# Side-chain replacements in a minibinder for a sulfur carrier protein

The target was the bacterial molybdopterin synthase sulfur carrier subunit.

Target sequence: MATVTVRVYLTEAFKQGPIPLSATTCIEALRRLVTEYPVLKGVILTEEMKLKRDYIYLLNGKSIEFLGKEDTLLKDGDTISLFPPIGGG

Starting minibinder sequence: SMRRELVRLSEQAVAQGDVRAAKEIAAVLFREGFVEEAGRGIKELRRRHPEAYRRNRYLFDRSDNPEFLALVREAEAQ

Co-folded model of the target and the binder:
Amino acid sequence: MATVTVRVYLTEAFKQGPIPLSATTCIEALRRLVTEYPVLKGVILTEEMKLKRDYIYLLNGKSIEFLGKEDTLLKDGDTISLFPPIGGG
Amino acid sequence: SMRRELVRLSEQAVAQGDVRAAKEIAAVLFREGFVEEAGRGIKELRRRHPEAYRRNRYLFDRSDNPEFLALVREAEAQ
């Protein structure tokens, strides 16, 4: 289990600063975030609590699609950054 | 600061040739008022990864923000 920081770059829906969390994998961290902030359900994850295809999820600046996706392991001090899709895509 | 963090993320996405991430970060930079930083990211992405940029240029045209699209065109004109 690692202590990580999550940054959510939504416009008006969510204006929290960096959020510390403890988790083992990226998907666990995101699910814990949604549990703590229910407004994010269906926003940063699907209603089924899975990664959204069009969302950008970065681990230390690298898209997790180029890592282990949902199973990407976390280390202490890691930063997860979330960017909503802008425009059609 | 948010500006410094976003610039760092932009530079990382650019270095990796990750056009999709670089585009979304540039859009956030622009929306937050960091226009120079957004434009610089687009210019550097295109300069360092011209093939990846060309293949994925259509992603920028999907933006519903005409001012962001104008920034993209200005950066390309450099």

All structures and binding effects described here were computed, and would need to be confirmed by experiment.

## The surface around target Phe83

Round 1 changed binder isoleucine 25 to tryptophan, in helix 2, and was predicted to impair binding severely. Ile25 had rested against the ring of target Phe83, whereas the variant could not be placed reliably on the target. The much larger indole probably did not fit the space that isoleucine had filled. The starting sequence remained the working design.

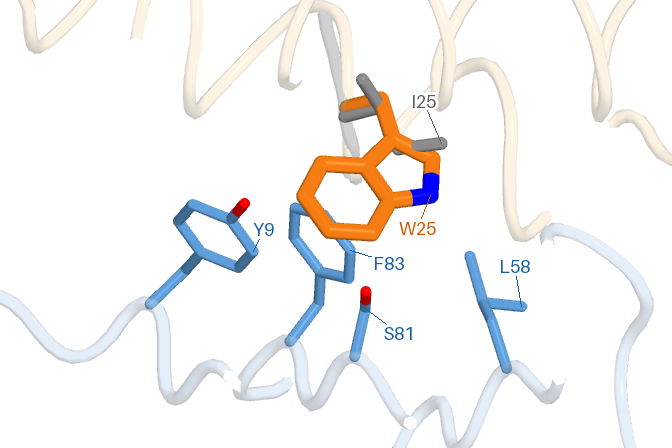
Isoleucine 25 to tryptophan, overlaid on the earlier pose, with the old side chain in gray, the new one in orange and target Tyr9, Leu58, Ser81 and Phe83 in blue. In every panel, a dashed line is a polar contact in that particular model; a bond that most other predictions lack is treated as absent in the text.

In round 2, the replacement of leucine 9 to tryptophan in helix 1 scored far below the working design and was discarded. Binder Leu9 had lain against target Tyr9 and Phe83, a natural pairing of a hydrocarbon side chain with aromatic rings. With Trp9, no dependable binding arrangement emerged, again suggesting little room for extra bulk.

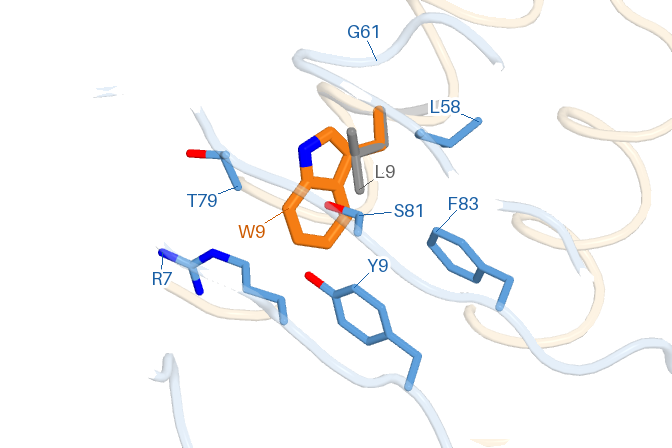
Leucine 9 to tryptophan, overlaid on the earlier pose, near target Arg7, Tyr9, Leu58 and Phe83.

## The target's tail and the margins of the interface

Round 3 converted arginine 62 to glutamate in helix 4, and the modelled interaction became much weaker. Binder Arg62 had only grazed target Gly87, yet the variant's position on the target became uncertain. So light a contact did not explain the loss, although a negative charge may have been unfavorable near the target's C-terminus. Arginine was retained.

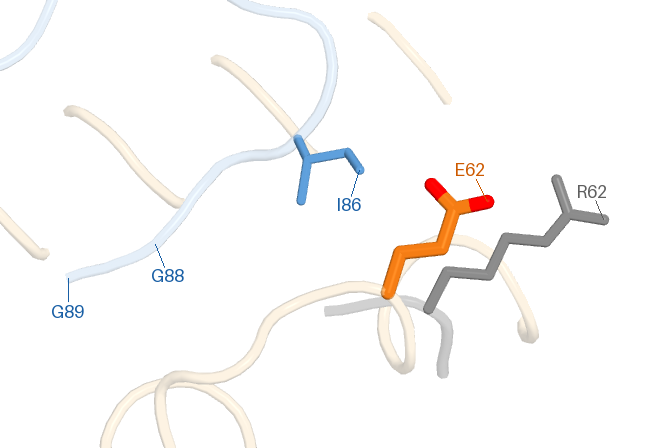
Arginine 62 to glutamate, beside target Ile86, Gly88 and Gly89.

The replacement in round 4, valine 14 to isoleucine in helix 1, was predicted to improve binding and entered the working design. Neither side chain made a persistent contact with the target, but binder Glu24 and Phe60 both came to rest against target Ile86. The benefit was presumably indirect, perhaps because the larger side chain adjusted packing within the binder.

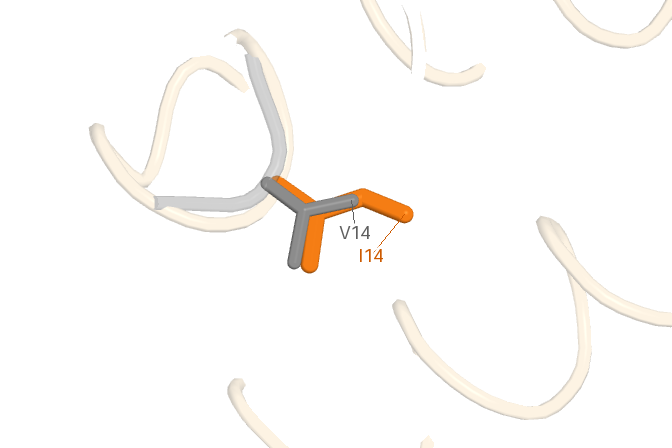
Valine 14 to isoleucine, with no target residue near enough to be shown.

Round 5 changed glutamate 24 to serine in helix 2, and the modelled interaction grew stronger. Glu24 had lain against target Ile56, Pro85 and Ile86, with a hydrogen bond to the Ile86 backbone. Ser24 bonded instead to the backbone of target Pro84. Binder Arg20 now met target Ile86, binder Lys23 hydrogen-bonded to that residue's backbone, and binder Val28 reached target Pro84, although binder Phe60 lost its hold on Ile86. A small, neutral hydroxyl group plausibly suited this largely nonpolar site better than a carboxylate, which is costly to remove from water. Ser24 was carried forward.

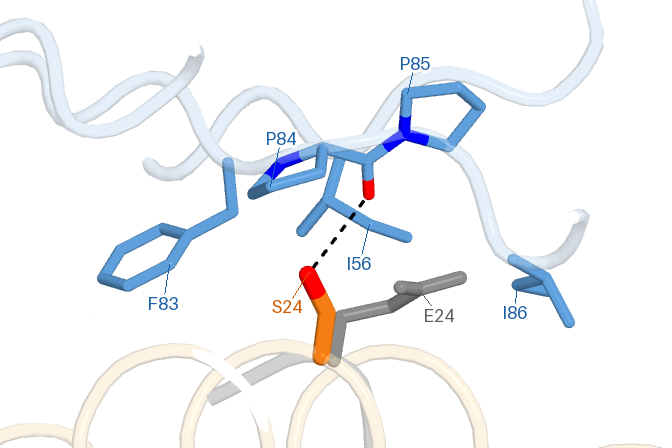
Glutamate 24 to serine, among target Ile56, Phe83, Pro84, Pro85 and Ile86.

In round 6, arginine 62 to leucine left predicted binding essentially unchanged and was not adopted. Like arginine, leucine merely brushed target Ile86 and Gly87. In this working design, the position appeared to need no positive charge and to gain nothing from a hydrophobic side chain.

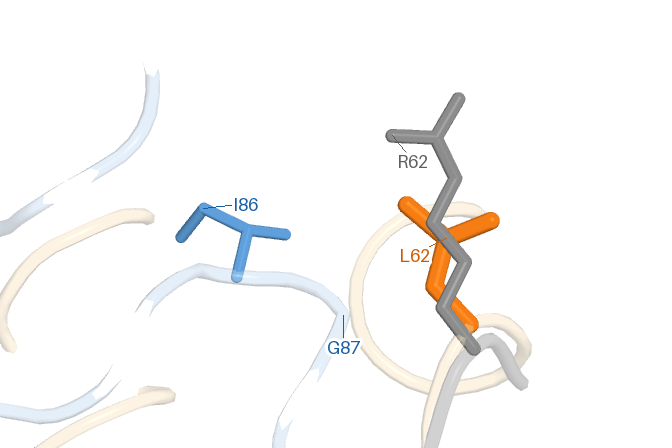
Arginine 62 to leucine, next to target Ile86 and Gly87.

Round 7 took serine 24 to lysine, and the variant scored far below the working design. Lys24 reached target Ile56 and Ile86 and hydrogen-bonded to the backbone of target Asp54, while binder Ala27 also met Ile86. However, the serine's bond to target Pro84 disappeared, along with the contacts that binder Arg20, Lys23 and Val28 had gained in round 5. Taken with the glutamate result, this suggested that long, charged side chains of either sign fitted less well than serine, which stayed.

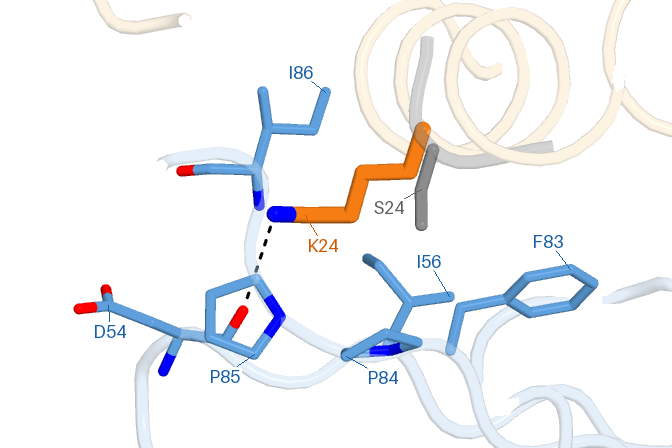
Serine 24 to lysine, with target Asp54, Ile56, Pro84 and Ile86.

Arginine 20 to lysine, tested in helix 2 in round 8, made no clear difference to the modelled interaction. Arg20 had lain against target Ile56 and Ile86 and formed a salt bridge with target Glu65. Lys20 kept the Ile86 contact but lost the others, so the salt bridge seemed dispensable, at least with another long, positive side chain in place. The working design kept arginine.

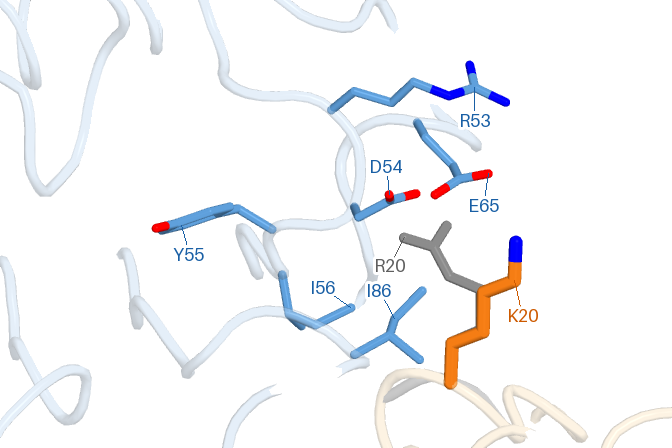
Arginine 20 to lysine, near target Asp54, Ile56, Glu65 and Ile86.

## The target's strands and flanking loops

Round 9 shortened glutamate 5 to aspartate in helix 1, and the variant scored about level with the working design. Glu5 had leaned against target Arg7, whereas Asp5 formed a salt bridge with it, and binder Ser63 gained a hydrogen bond to the backbone of target Gly89. Competition from water may have left these polar interactions with little net value. The replacement was set aside.

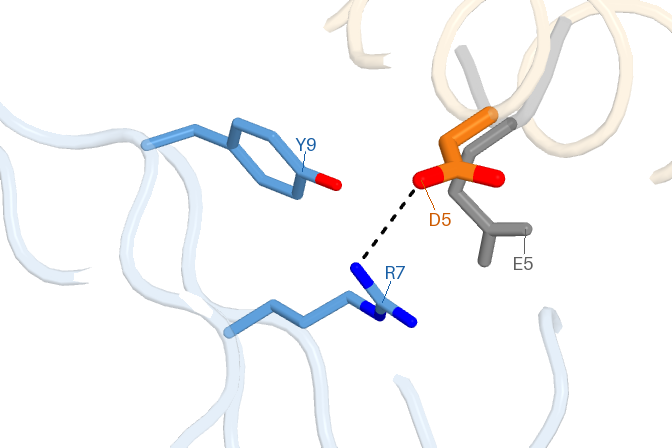
Glutamate 5 to aspartate, beside target Arg7 and Tyr9.

In round 10, alanine 21 to methionine in helix 2 was predicted to impair binding greatly. Ala21 had made only glancing contact with target Ile56 and Leu58, while Met21 pressed against target Leu58 and Ser63. Despite this added packing, the longer side chain may have kept the helix from seating properly. Alanine was kept.

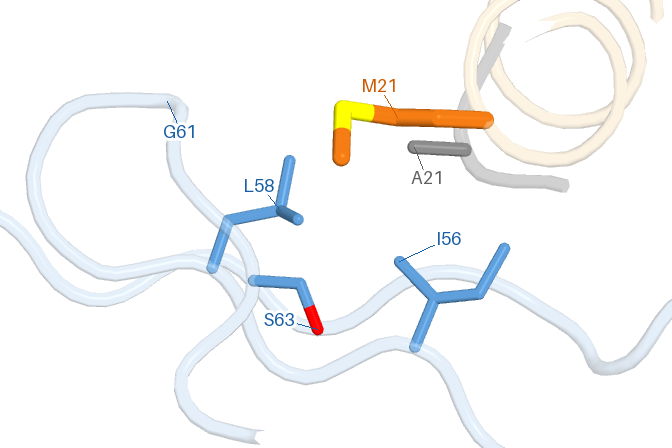
Alanine 21 to methionine, facing target Ile56, Leu58, Gly61 and Ser63.

Round 11 changed arginine 62 to serine, with no appreciable effect on predicted binding. In place of arginine's faint contact with target Ile86 and Gly87, serine made a hydrogen bond to the Ile86 backbone, but it was not carried forward. Tolerance of both serine and leucine pointed to glutamate's charge as the problem in round 3, although that round had used an earlier working design.

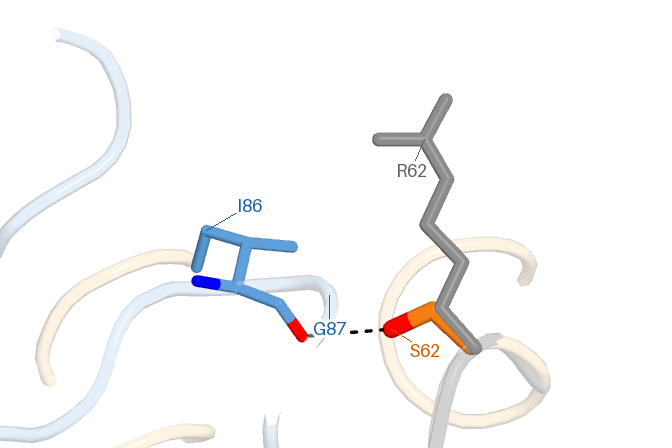
Arginine 62 to serine, alongside target Ile86 and Gly87.

With glutamine 16 to arginine in round 12, the modelled interaction weakened. Gln16, in helix 1, had skimmed target Gly61 and Lys62. Arg16 hydrogen-bonded to the Gly61 backbone and lay against Lys62, but binder Gln12 lost its bond to the backbone of target Asn60. That loss, or the approach of like charges, may have outweighed the new contacts, and the replacement was rejected.

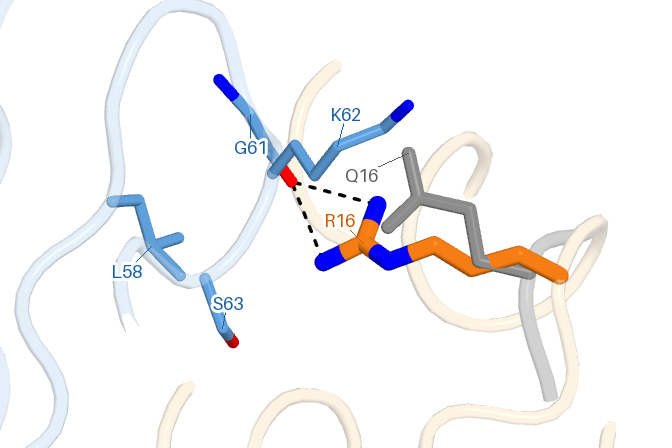
Glutamine 16 to arginine, near target Leu58, Gly61, Lys62 and Ser63.

Round 13 trimmed glutamate 5 to alanine, and predicted binding held roughly steady. The packing against target Arg7 gave way to marginal contact with target Arg7 and Tyr9. Since glutamate, aspartate and alanine all fared similarly, this binder position probably contributed little. Glu5 remained.

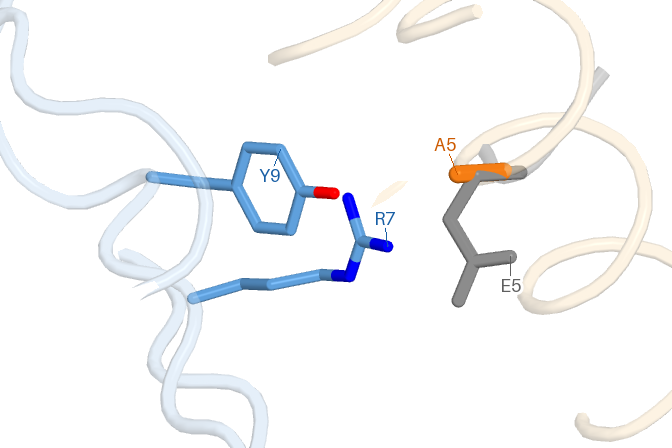
Glutamate 5 to alanine, with target Arg7 and Tyr9.

Leucine 9 to lysine, in round 14, scored below the working design and was dropped. Leu9 had been resting on target Phe83, and Lys9 extended this contact to target Tyr9 and Ser81. Hydrogen bonds also appeared from binder Glu5 to target Tyr9 and from binder Asp18 to target Ser63. These gains may not have repaid the cost of placing a charge against an aromatic surface.

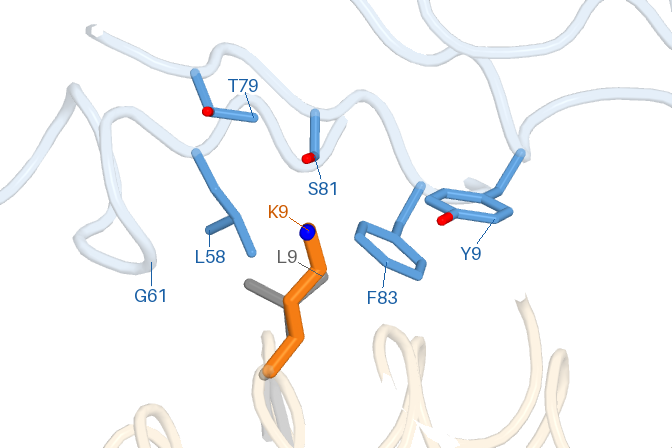
Leucine 9 to lysine, among target Tyr9, Leu58, Ser81 and Phe83.

Round 15 changed leucine 9 to phenylalanine, which was also predicted to impair binding. Phe9 likewise touched target Tyr9, Ser81 and Phe83, and binder Glu5 bonded to Tyr9, but the hydrogen bond from binder Gln12 to target Asn60 was lost. Hydrophobicity alone was apparently insufficient. The results for tryptophan, lysine and phenylalanine together suggested a preference for the compact, branched shape of leucine, which was retained.

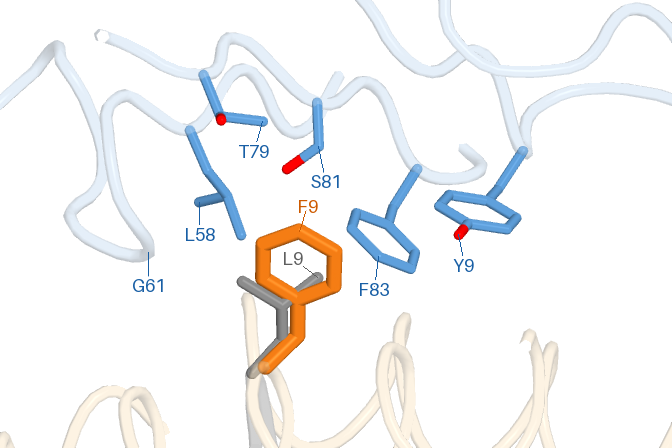
Leucine 9 to phenylalanine, opposite target Tyr9, Leu58, Ser81 and Phe83.

## Target Ile86 and the adjoining glycines

In round 16, aspartate 64 to asparagine, in a binder loop, left the modelled interaction about as strong as before. Asp64 had no lasting contact with the target, and Asn64 only brushed target Gly87, Gly88 and Gly89. Binder Lys23 lost its hydrogen bond to the backbone of target Ile86 at no evident net cost. The working design was left unchanged.

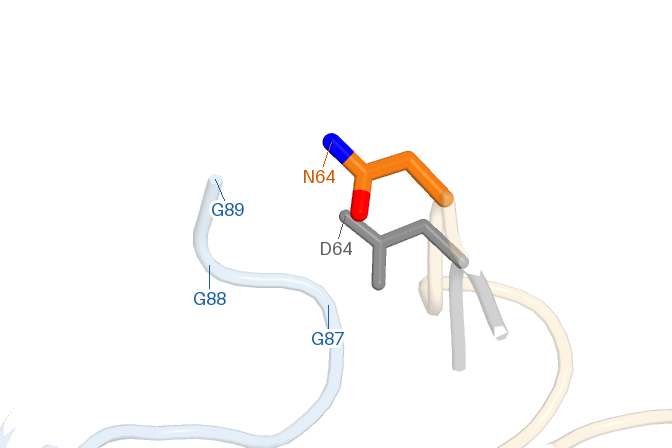
Aspartate 64 to asparagine, near target Gly87, Gly88 and Gly89.

Round 17 converted lysine 23 to alanine in helix 2 and was predicted to improve binding greatly. Lys23 had hydrogen-bonded to the backbone of target Ile86, a residue that Ala23 scarcely reached. Binder Ala27 and Phe60, however, now closed against Ile86, while binder Arg20 left it and bonded to the backbone of target Asp54. Binder Val28 lost contact with target Pro84, and binder Arg31 lost its bond to the backbone of target Tyr9. Removing the long lysine may have allowed nonpolar packing around Ile86 that outweighed these losses. Ala23 joined the working design.

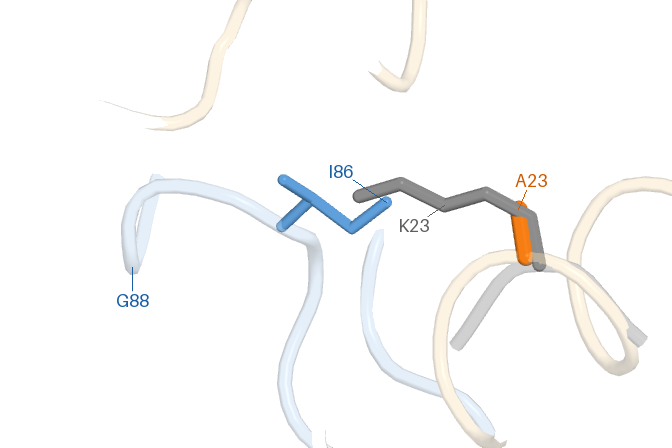
Lysine 23 to alanine, beside target Ile86 and Gly88.

## The interface as a whole

The best design combined valine 14 to isoleucine, glutamate 24 to serine and lysine 23 to alanine. It scored far above the starting design, and its interface was predicted with confidence.

Final sequence: SMRRELVRLSEQAIAQGDVRAAASIAAVLFREGFVEEAGRGIKELRRRHPEAYRRNRYLFDRSDNPEFLALVREAEAQ

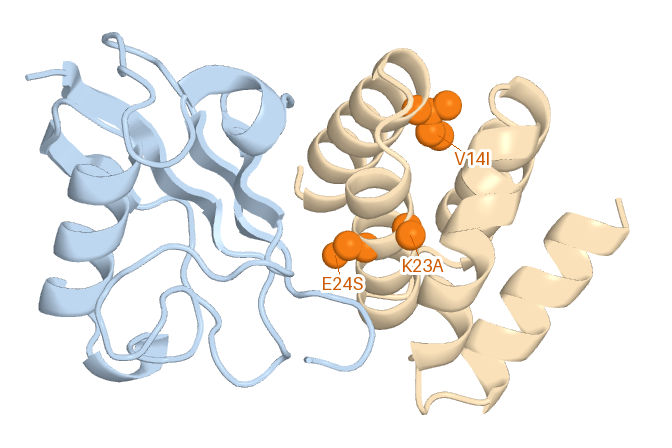
The final complex, with the target in pale blue, the binder in pale orange and the side chains that differ from the start as orange spheres.

The predictions favored a binder that covered target Tyr9 and Phe83 with medium-sized aliphatic side chains, supplied by Leu6, Leu9, Ile25 and Val28. They also favored nonpolar packing around target Ile86, where binder Ala27 and Phe60 were joined by the more replaceable Arg62. Nearby, small residues did best: alanine at binder positions 21 and 23, and serine at 24, which hydrogen-bonded to the backbone of target Pro84. Isoleucine was preferred to valine at position 14, apparently for indirect reasons.

Around these contacts, binder Gln12, Arg20 and Arg31 hydrogen-bonded to the target backbone at Asn60, Asp54 and Leu10, respectively. Arg20 also paired with target Glu65, although lysine had served about as well, and binder Asp18 lay against target Phe66.

The predictions argued against aromatic bulk at binder positions 9 and 25, lysine at 9, arginine at 16, methionine at 21, long charged side chains at 23 and 24, and glutamate at 62. Added salt bridges and hydrogen bonds were no reliable guide to predicted affinity. This target appeared to reward compact side chains that left its aromatic patch and Ile86 snugly covered.